Designing a minibinder against an Ecp2 effector domain protein

Our target is an Ecp2 effector protein domain-containing protein from Eurotiales: MKLDSIILCIIFTATGVVEGASRNKMVLNTTTYTAATPRYDKSSLPRASDAKPTCSFQYGLAHVNETVTNIGHLSDVANITCSAPAASCARVSHEGESSIFFCNFIIDLSVQESQDIETRCGNLIQPAKQVSDACSIGNSYTYGYVSRNISNGSQSHPVLVAIGADYAFAP

Our starting binder has 73 residues: MTFMEKLEYVKNAKSLTGKEKLEQLDIYIEELGNPDTFTKEEKEALEKLSKEIHAQHARPEIENGEPVMRLVN

Predicted structure:
Amino acid sequence: MKLDSIILCIIFTATGVVEGASRNKMVLNTTTYTAATPRYDKSSLPRASDAKPTCSFQYGLAHVNETVTNIGHLSDVANITCSAPAASCARVSHEGESSIFFCNFIIDLSVQESQDIETRCGNLIQPAKQVSDACSIGNSYTYGYVSRNISNGSQSHPVLVAIGADYAFAP
Amino acid sequence: MTFMEKLEYVKNAKSLTGKEKLEQLDIYIEELGNPDTFTKEEKEALEKLSKEIHAQHARPEIENGEPVMRLVN
């Protein structure tokens, strides 16, 4: 296990939130980007968990070796909550030049502003592996995204897991 | 066209938006069907172009005459 992943969990709990917020679950502290949505109109919403990866440069290129490390980081924090605000991508893992993004693309702006989407970080491992296995360039780069549904009690919410780089959200 | 020529076309295509450039790259990679045969030069050129396209369109306030939800901060 990497000390940096454990330190991130400890840092979140050590900010004083744990004692005054013992009622709060542990949520992975992430950088959040306003999402560049995939090309779609309202009729092309992301679909259920049987969706296949799309090999797309929209989120940039990641390096294969760094992506293996990033998936390992998700394993280290698998039991912590990963959260993405409406219309945003949370960078749930980052190594070198490579990132894994968890994106919440609720289309209805009134609902979008009122709802974060949460899941266990471990739930992002299989979709990330699916992208990296399906979308690679000469064992050097991996890229793309896949849609998933996250259950929220009686409702199901489409999200994206993307592999790429922070420059896709630059400046 | 060679793959390097395709990259140069996308780089210099002033009639394409950044989004259209990225989609054209997606198409070119899909057409080749076997990216494992790319040389080191081709892979490095591809990464460089991806960075350049994203940097050139890092101010996504206007795309096709309309505001878009793209990268801010």

The site is mostly loops. Binder helix 2 gathers around target Phe57, the following loop meets target Ile137 and Gly138, and helix 3 runs past target Tyr141, Glu97 and Tyr167. Every structure and outcome here is predicted by computer, and none is measured. Each trial edits the best design so far, which we call the parent sequence.

In the first trial, p.Lys19Asp/p.Lys43Asn renders the modelled binder stickier toward the target. On helix 3, Asn43 gives up lysine's contact with target Ile137, keeps those with Ser140 and Tyr141, and adds a hydrogen bond from its own backbone to Tyr141. Position 19, on helix 2, has no steady partner either way, but the pose shifts and we cannot divide the credit. Both edits carry forward.

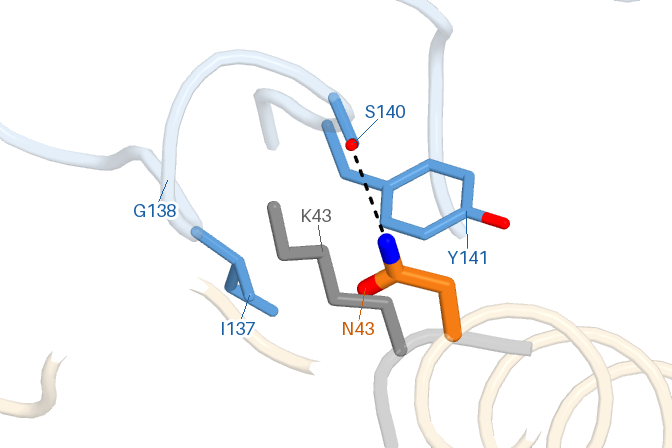
Here is p.Lys43Asn, old side chain gray and new orange, with target Ile137, Gly138, Ser140 and Tyr141 in blue. Throughout, dashed lines are the polar contacts of just the one model drawn; the text goes by what most predictions agree on, which may be fewer bonds.

If p.Ile29Val/p.Leu71Gln is tested, it is expected to come out about level with the parent sequence, which we keep. The shorter valine on helix 2 still reaches target Phe57 but loses Ile137, suggesting that second contact is dispensable. Binder loop position 71 stays unengaged.

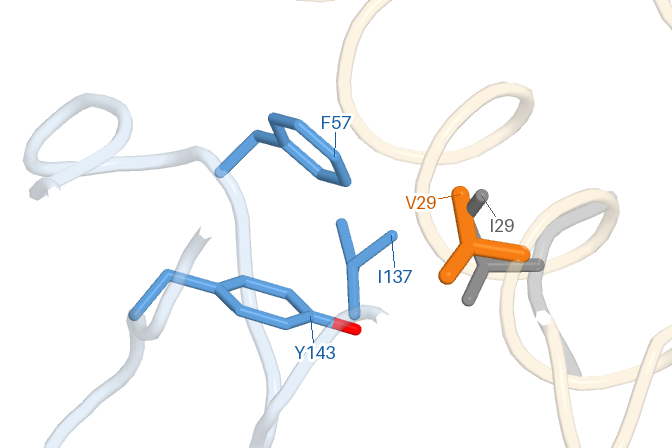
We see p.Ile29Val with target Phe57, Ile137 and Tyr143.

Adding p.Phe38Leu/p.Ala58His makes predicted binding tighter. Leu38 in the binder's loop only grazes target Ile137, where phenylalanine rested against it. On helix 3, His58 brushes the target from Tyr167 to Pro171, a longer stretch than alanine reached. Binder Asp36 also recovers a hydrogen bond to the target's Gly138 backbone, and binder Glu47 a contact with target Leu61. Either edit could be responsible, and we keep both.

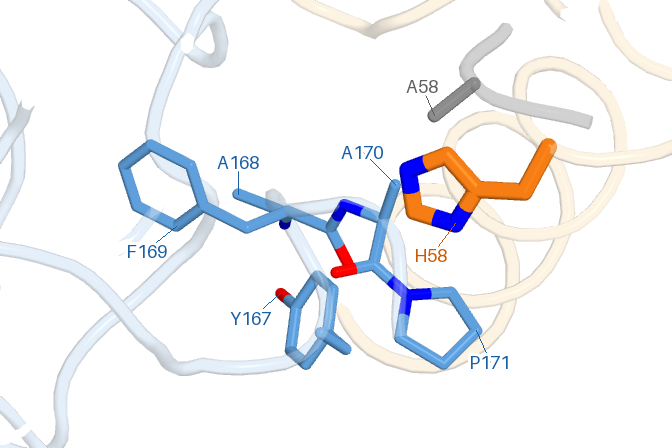
This is p.Ala58His beside target residues Tyr167 through Pro171.

In the model, p.Asp19Lys/p.His58Glu leaves the binder about as sticky as before. Binder Asp19, by now resting against target Arg39, becomes a lysine that only skims it, and Glu58 loses histidine's light contacts. Those interactions seem to count for little at this stage. Neither edit is kept.

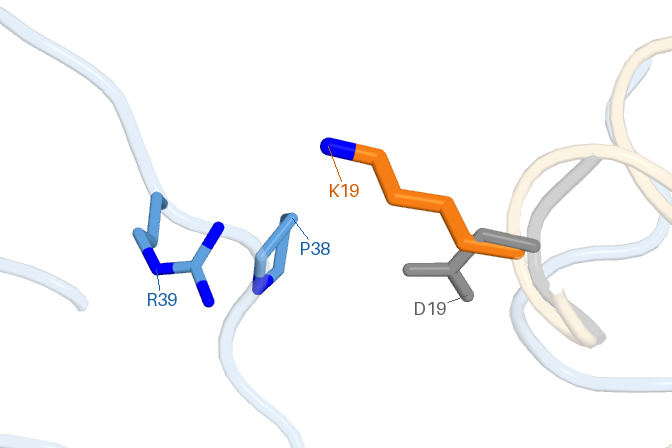
The edit p.Asp19Lys appears with target Pro38 and Arg39.

Put p.Glu47Tyr to the test and it is expected to fall behind the parent sequence. This helix 3 glutamate hydrogen-bonds to target His63 and Tyr141, though it sits near the like charge of target Glu97. Tyrosine bonds to Glu97 instead, but both original bonds go, as does binder Lys51's salt bridge to Glu97. That polar network is probably worth more than relief from the repulsion. Glutamate stays.

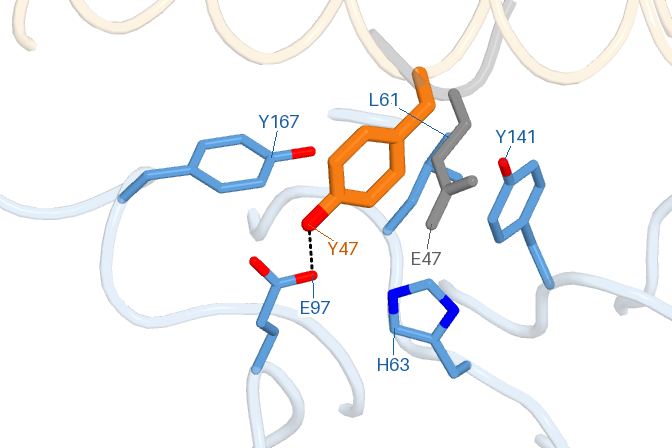
With the old binder laid onto the new pose, p.Glu47Tyr is shown among target Leu61, His63, Glu97, Tyr141 and Tyr167.

Introducing p.Asn43Asp/p.Leu71Val is predicted to make binding far weaker, and we drop the pair. Asp43 keeps asparagine's contacts with target Tyr141 and bonds to Ser140, while binder position 71 still has no steady partner. The pose shifts and binder Asp36 loses its bond to target Gly138. The added negative charge may be unwelcome, but the contacts hardly explain so large a fall.

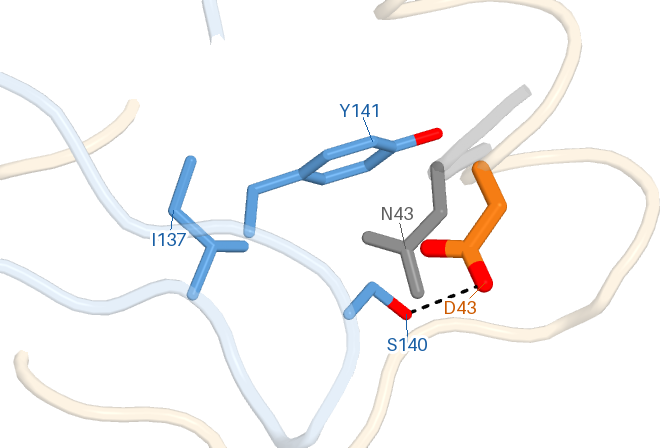
Here p.Asn43Asp is drawn with target Ile137, Ser140 and Tyr141.

Next, p.Asp26Glu/p.Glu47Pro renders the modelled binder much less sticky. On helix 2, the longer Glu26 keeps aspartate's contacts and adds a hydrogen bond to target Ser56 and a salt bridge to target Arg39. Pro47, however, cannot make glutamate's bonds to target His63 and Tyr141, and binder Lys51 loses its salt bridge as the pose moves. Proline also tends to disrupt helices, so it is the likelier culprit, though neither edit is tried alone. Both are dropped.

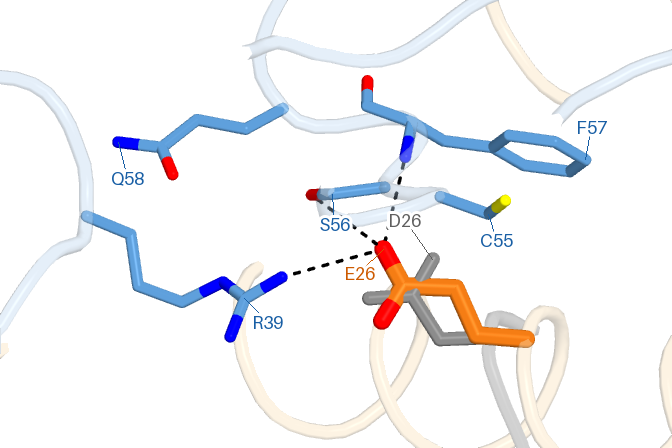
We see p.Asp26Glu with target Arg39, Cys55, Ser56, Phe57 and Gln58.

If we test p.Asp19Met/p.Val68Thr, the prediction is roughly a tie with the parent sequence. Methionine trades aspartate's contact with target Arg39 for glancing ones with Thr37 and Gln58, and binder loop position 68 has no lasting contact before or after. Position 19 again looks tolerant, and the parent sequence stands.

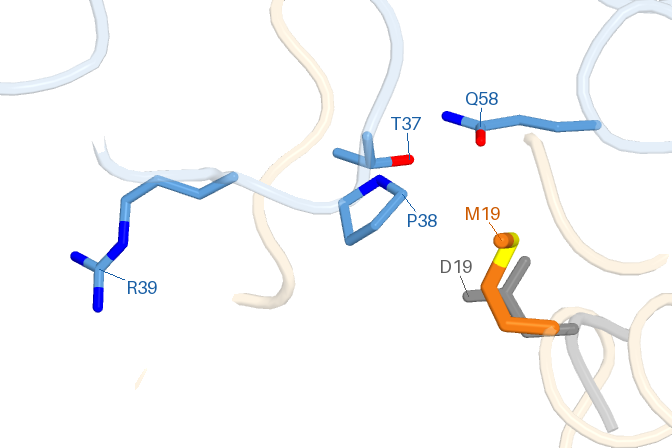
This is p.Asp19Met near target Thr37, Pro38, Arg39 and Gln58.

Adding p.Pro35Glu is expected to weaken binding. In the binder's loop, proline lays its nonpolar ring against target Ile137, whereas glutamate finds no steady partner. The pose changes, and neighbouring Asp36 loses its bond to target Gly138. Proline probably supplies both a hydrophobic contact and a stiffer loop, and it stays.

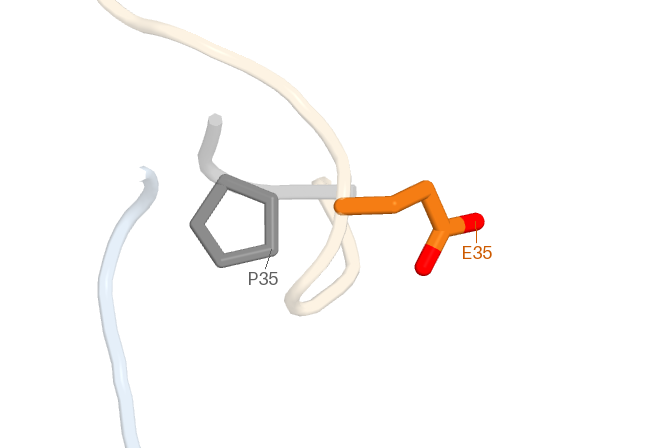
The edit p.Pro35Glu is shown with the old binder laid onto the new pose, and no target residue near enough to draw.

In the model, p.Asn43Phe makes the binder far less sticky, and we do not keep it. The ring lies against target Ile137, Gly138 and Tyr141, but the pose shifts and the hydrogen bond from the binder's backbone to Tyr141 disappears. Asparagine has now featured in better designs than lysine, aspartate or phenylalanine, which suggests this spot suits something compact, polar and uncharged.

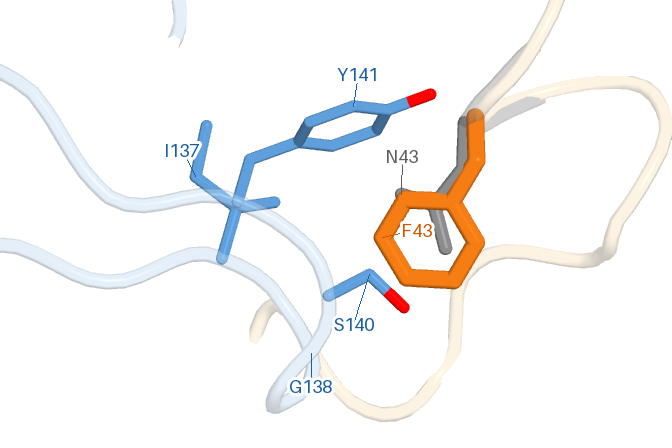
Here p.Asn43Phe sits among target Ile137, Gly138, Ser140 and Tyr141.

When p.Leu22Trp/p.Asp26Met is tested, it is predicted to land far behind the parent sequence. Both positions lie on helix 2. Tryptophan still meets target Phe57, but methionine gives up aspartate's contact with target Ser56 and its bond to the Phe57 backbone, touching Ile137 in an altered pose. Binder Leu46 also comes away from Phe57. Crowding at position 22, the lost polar anchor at 26, or both could be responsible. Neither edit stays.

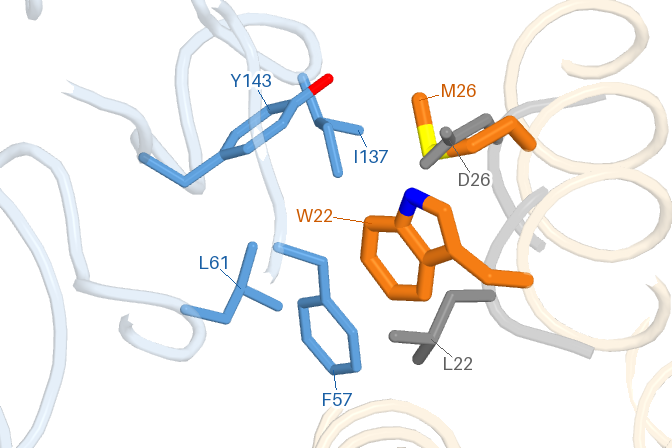
With the old binder laid onto the new pose, p.Leu22Trp/p.Asp26Met appears with target Phe57, Leu61, Ile137 and Tyr143.

Introducing p.Leu38Thr/p.Lys51Leu makes computed binding much weaker. Thr38 gains a hydrogen bond to the target's Gly138 backbone. On helix 3, Leu51 still leans on target Tyr167 but has no charge to pair with target Glu97, and in the shifted pose binder Leu22 leaves target Phe57. Losing the salt bridge is a plausible cause, although the loop edit may contribute. We drop both.

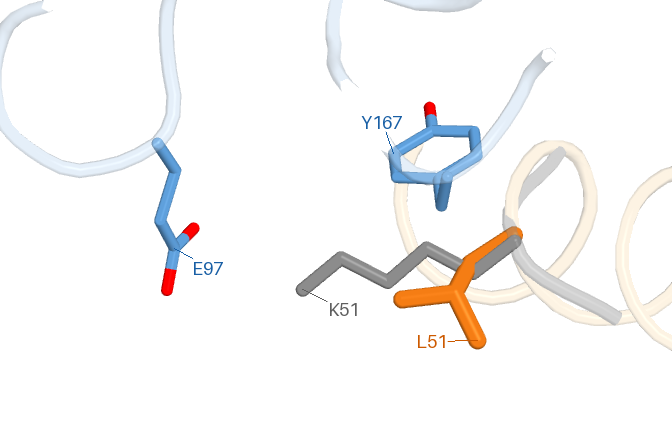
We see p.Lys51Leu with target Glu97 and Tyr167.

Next, p.His57Lys renders the modelled binder stickier, and it carries forward. Neither side chain at this helix 3 position holds a steady contact with the target, so its own contacts do not explain the gain. An indirect effect is possible, since lysine adds positive charge and generally favors a helix more than histidine does.

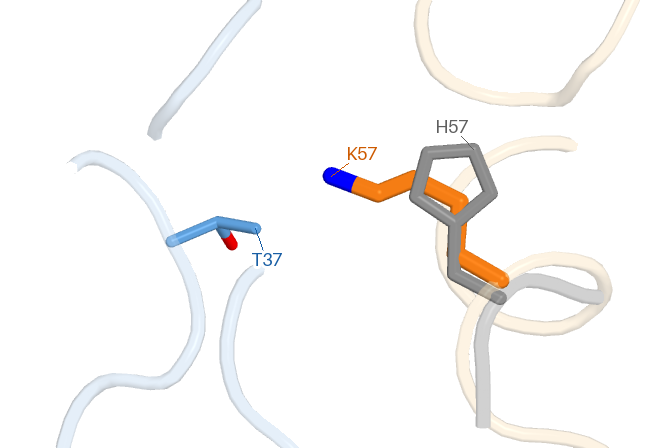
This is p.His57Lys with target Thr37.

If p.Leu22Lys/p.Leu25Phe is tested, it is expected to trail the parent sequence by a wide margin. Both new helix 2 side chains still touch target Phe57, but the pose moves. Binder Ile29 loses that ring, binder Pro35 loses target Ile137, and binder Asp36 loses its bond to target Gly138. A charge, extra bulk or both probably upset a closely fitted hydrophobic cluster. The leucines stay.

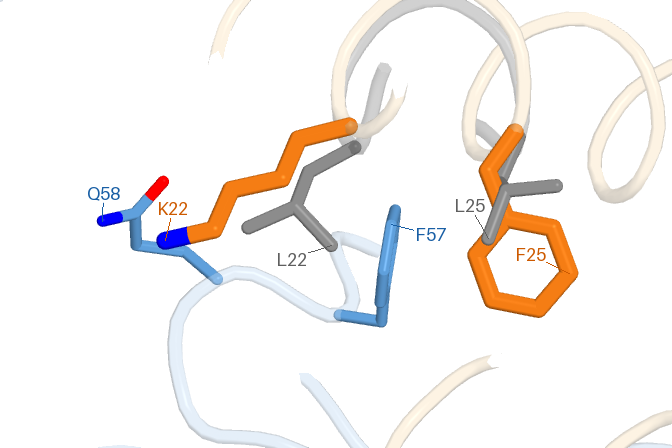
Here p.Leu22Lys/p.Leu25Phe is drawn with target Phe57 and Gln58.

Adding p.Glu47Trp is predicted to loosen binding, and it is not kept. Tryptophan spreads across target Leu61, Ala62, His63, Glu97, Tyr141 and Tyr167, yet glutamate's hydrogen bonds vanish, along with binder Lys51's salt bridge. As with tyrosine, broader contact seems a poor exchange for those specific polar partners.

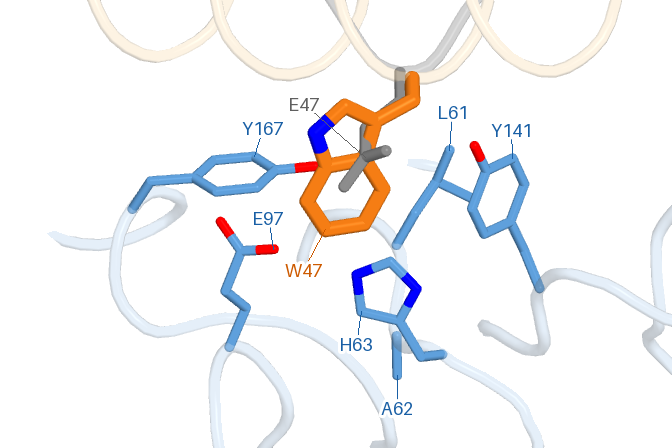
The edit p.Glu47Trp appears among target Leu61, Ala62, His63, Glu97, Tyr141 and Tyr167.

In the model, p.His58Gly leaves the binder less sticky. In the current parent sequence, His58 is more engaged than when we last edited it, bonding to the backbone of target Tyr167 and Ala168 and resting on Ala168, Phe169 and Ala170. Glycine merely brushes target Ala170 and Pro171. The missing side chain likely explains the loss, perhaps together with a floppier helix. Histidine stays.

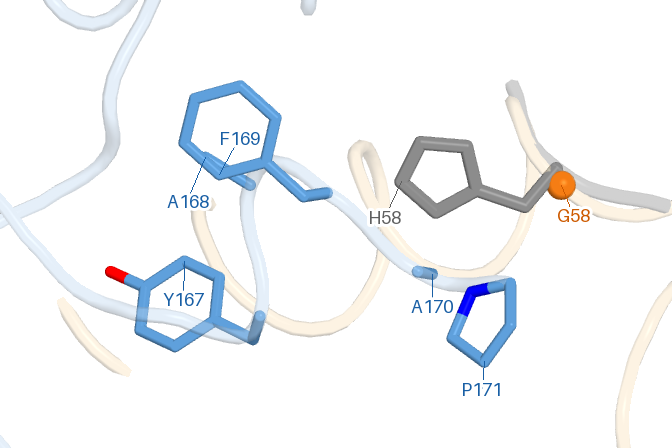
We see p.His58Gly beside target residues Tyr167 through Pro171.

The best design overall carries p.Lys19Asp/p.Phe38Leu/p.Lys43Asn/p.His57Lys/p.Ala58His. It ranks far above the start, and its interface is predicted with confidence.

Its sequence is: MTFMEKLEYVKNAKSLTGDEKLEQLDIYIEELGNPDTLTKEENEALEKLSKEIHAQKHRPEIENGEPVMRLVN

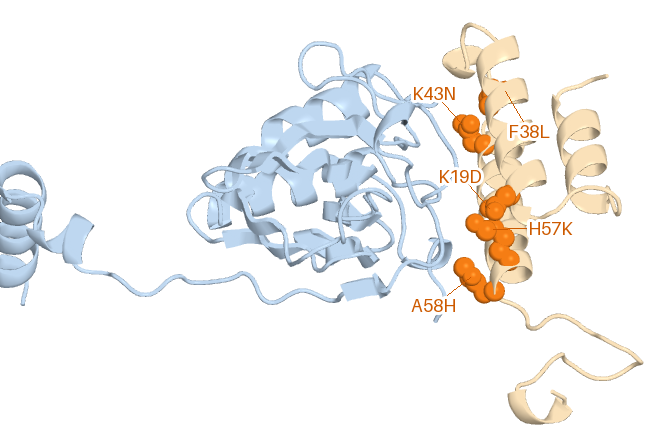
The whole final complex has the target pale blue and the binder pale orange, with side chains that differ from the start as orange spheres.

So what does this target want from a binder? Around target Phe57, the predictions favor aliphatic side chains of moderate size: binder Leu22, Leu25, Ile29 and Leu46, with valine tolerated at 29. Binder Asp26 and His54 add hydrogen bonds to the backbone of that same residue. In the binder's loop, they favor Pro35 against target Ile137, with Asp36 reaching the target's Gly138 backbone.

Along helix 3, the predictions favor polar side chains with specific partners. Neutral Asn43 meets target Tyr141, Glu47 bonds to target His63 and Tyr141, Ser50 bonds to target Tyr167, and positive Lys51 pairs with target Glu97. Binder His58 holds the end of the target chain, and Lys57 helps for reasons we cannot see. Binder positions 19, 68 and 71 appear to matter little.

The predictions advise against aromatic rings at binder positions 43 and 47, glutamate at 35 and glycine at 58. Less certainly, because those edits come in pairs, they also disfavor charge or extra bulk around target Phe57, aspartate at binder position 43, proline at 47, and removing the charge at 26 or 51.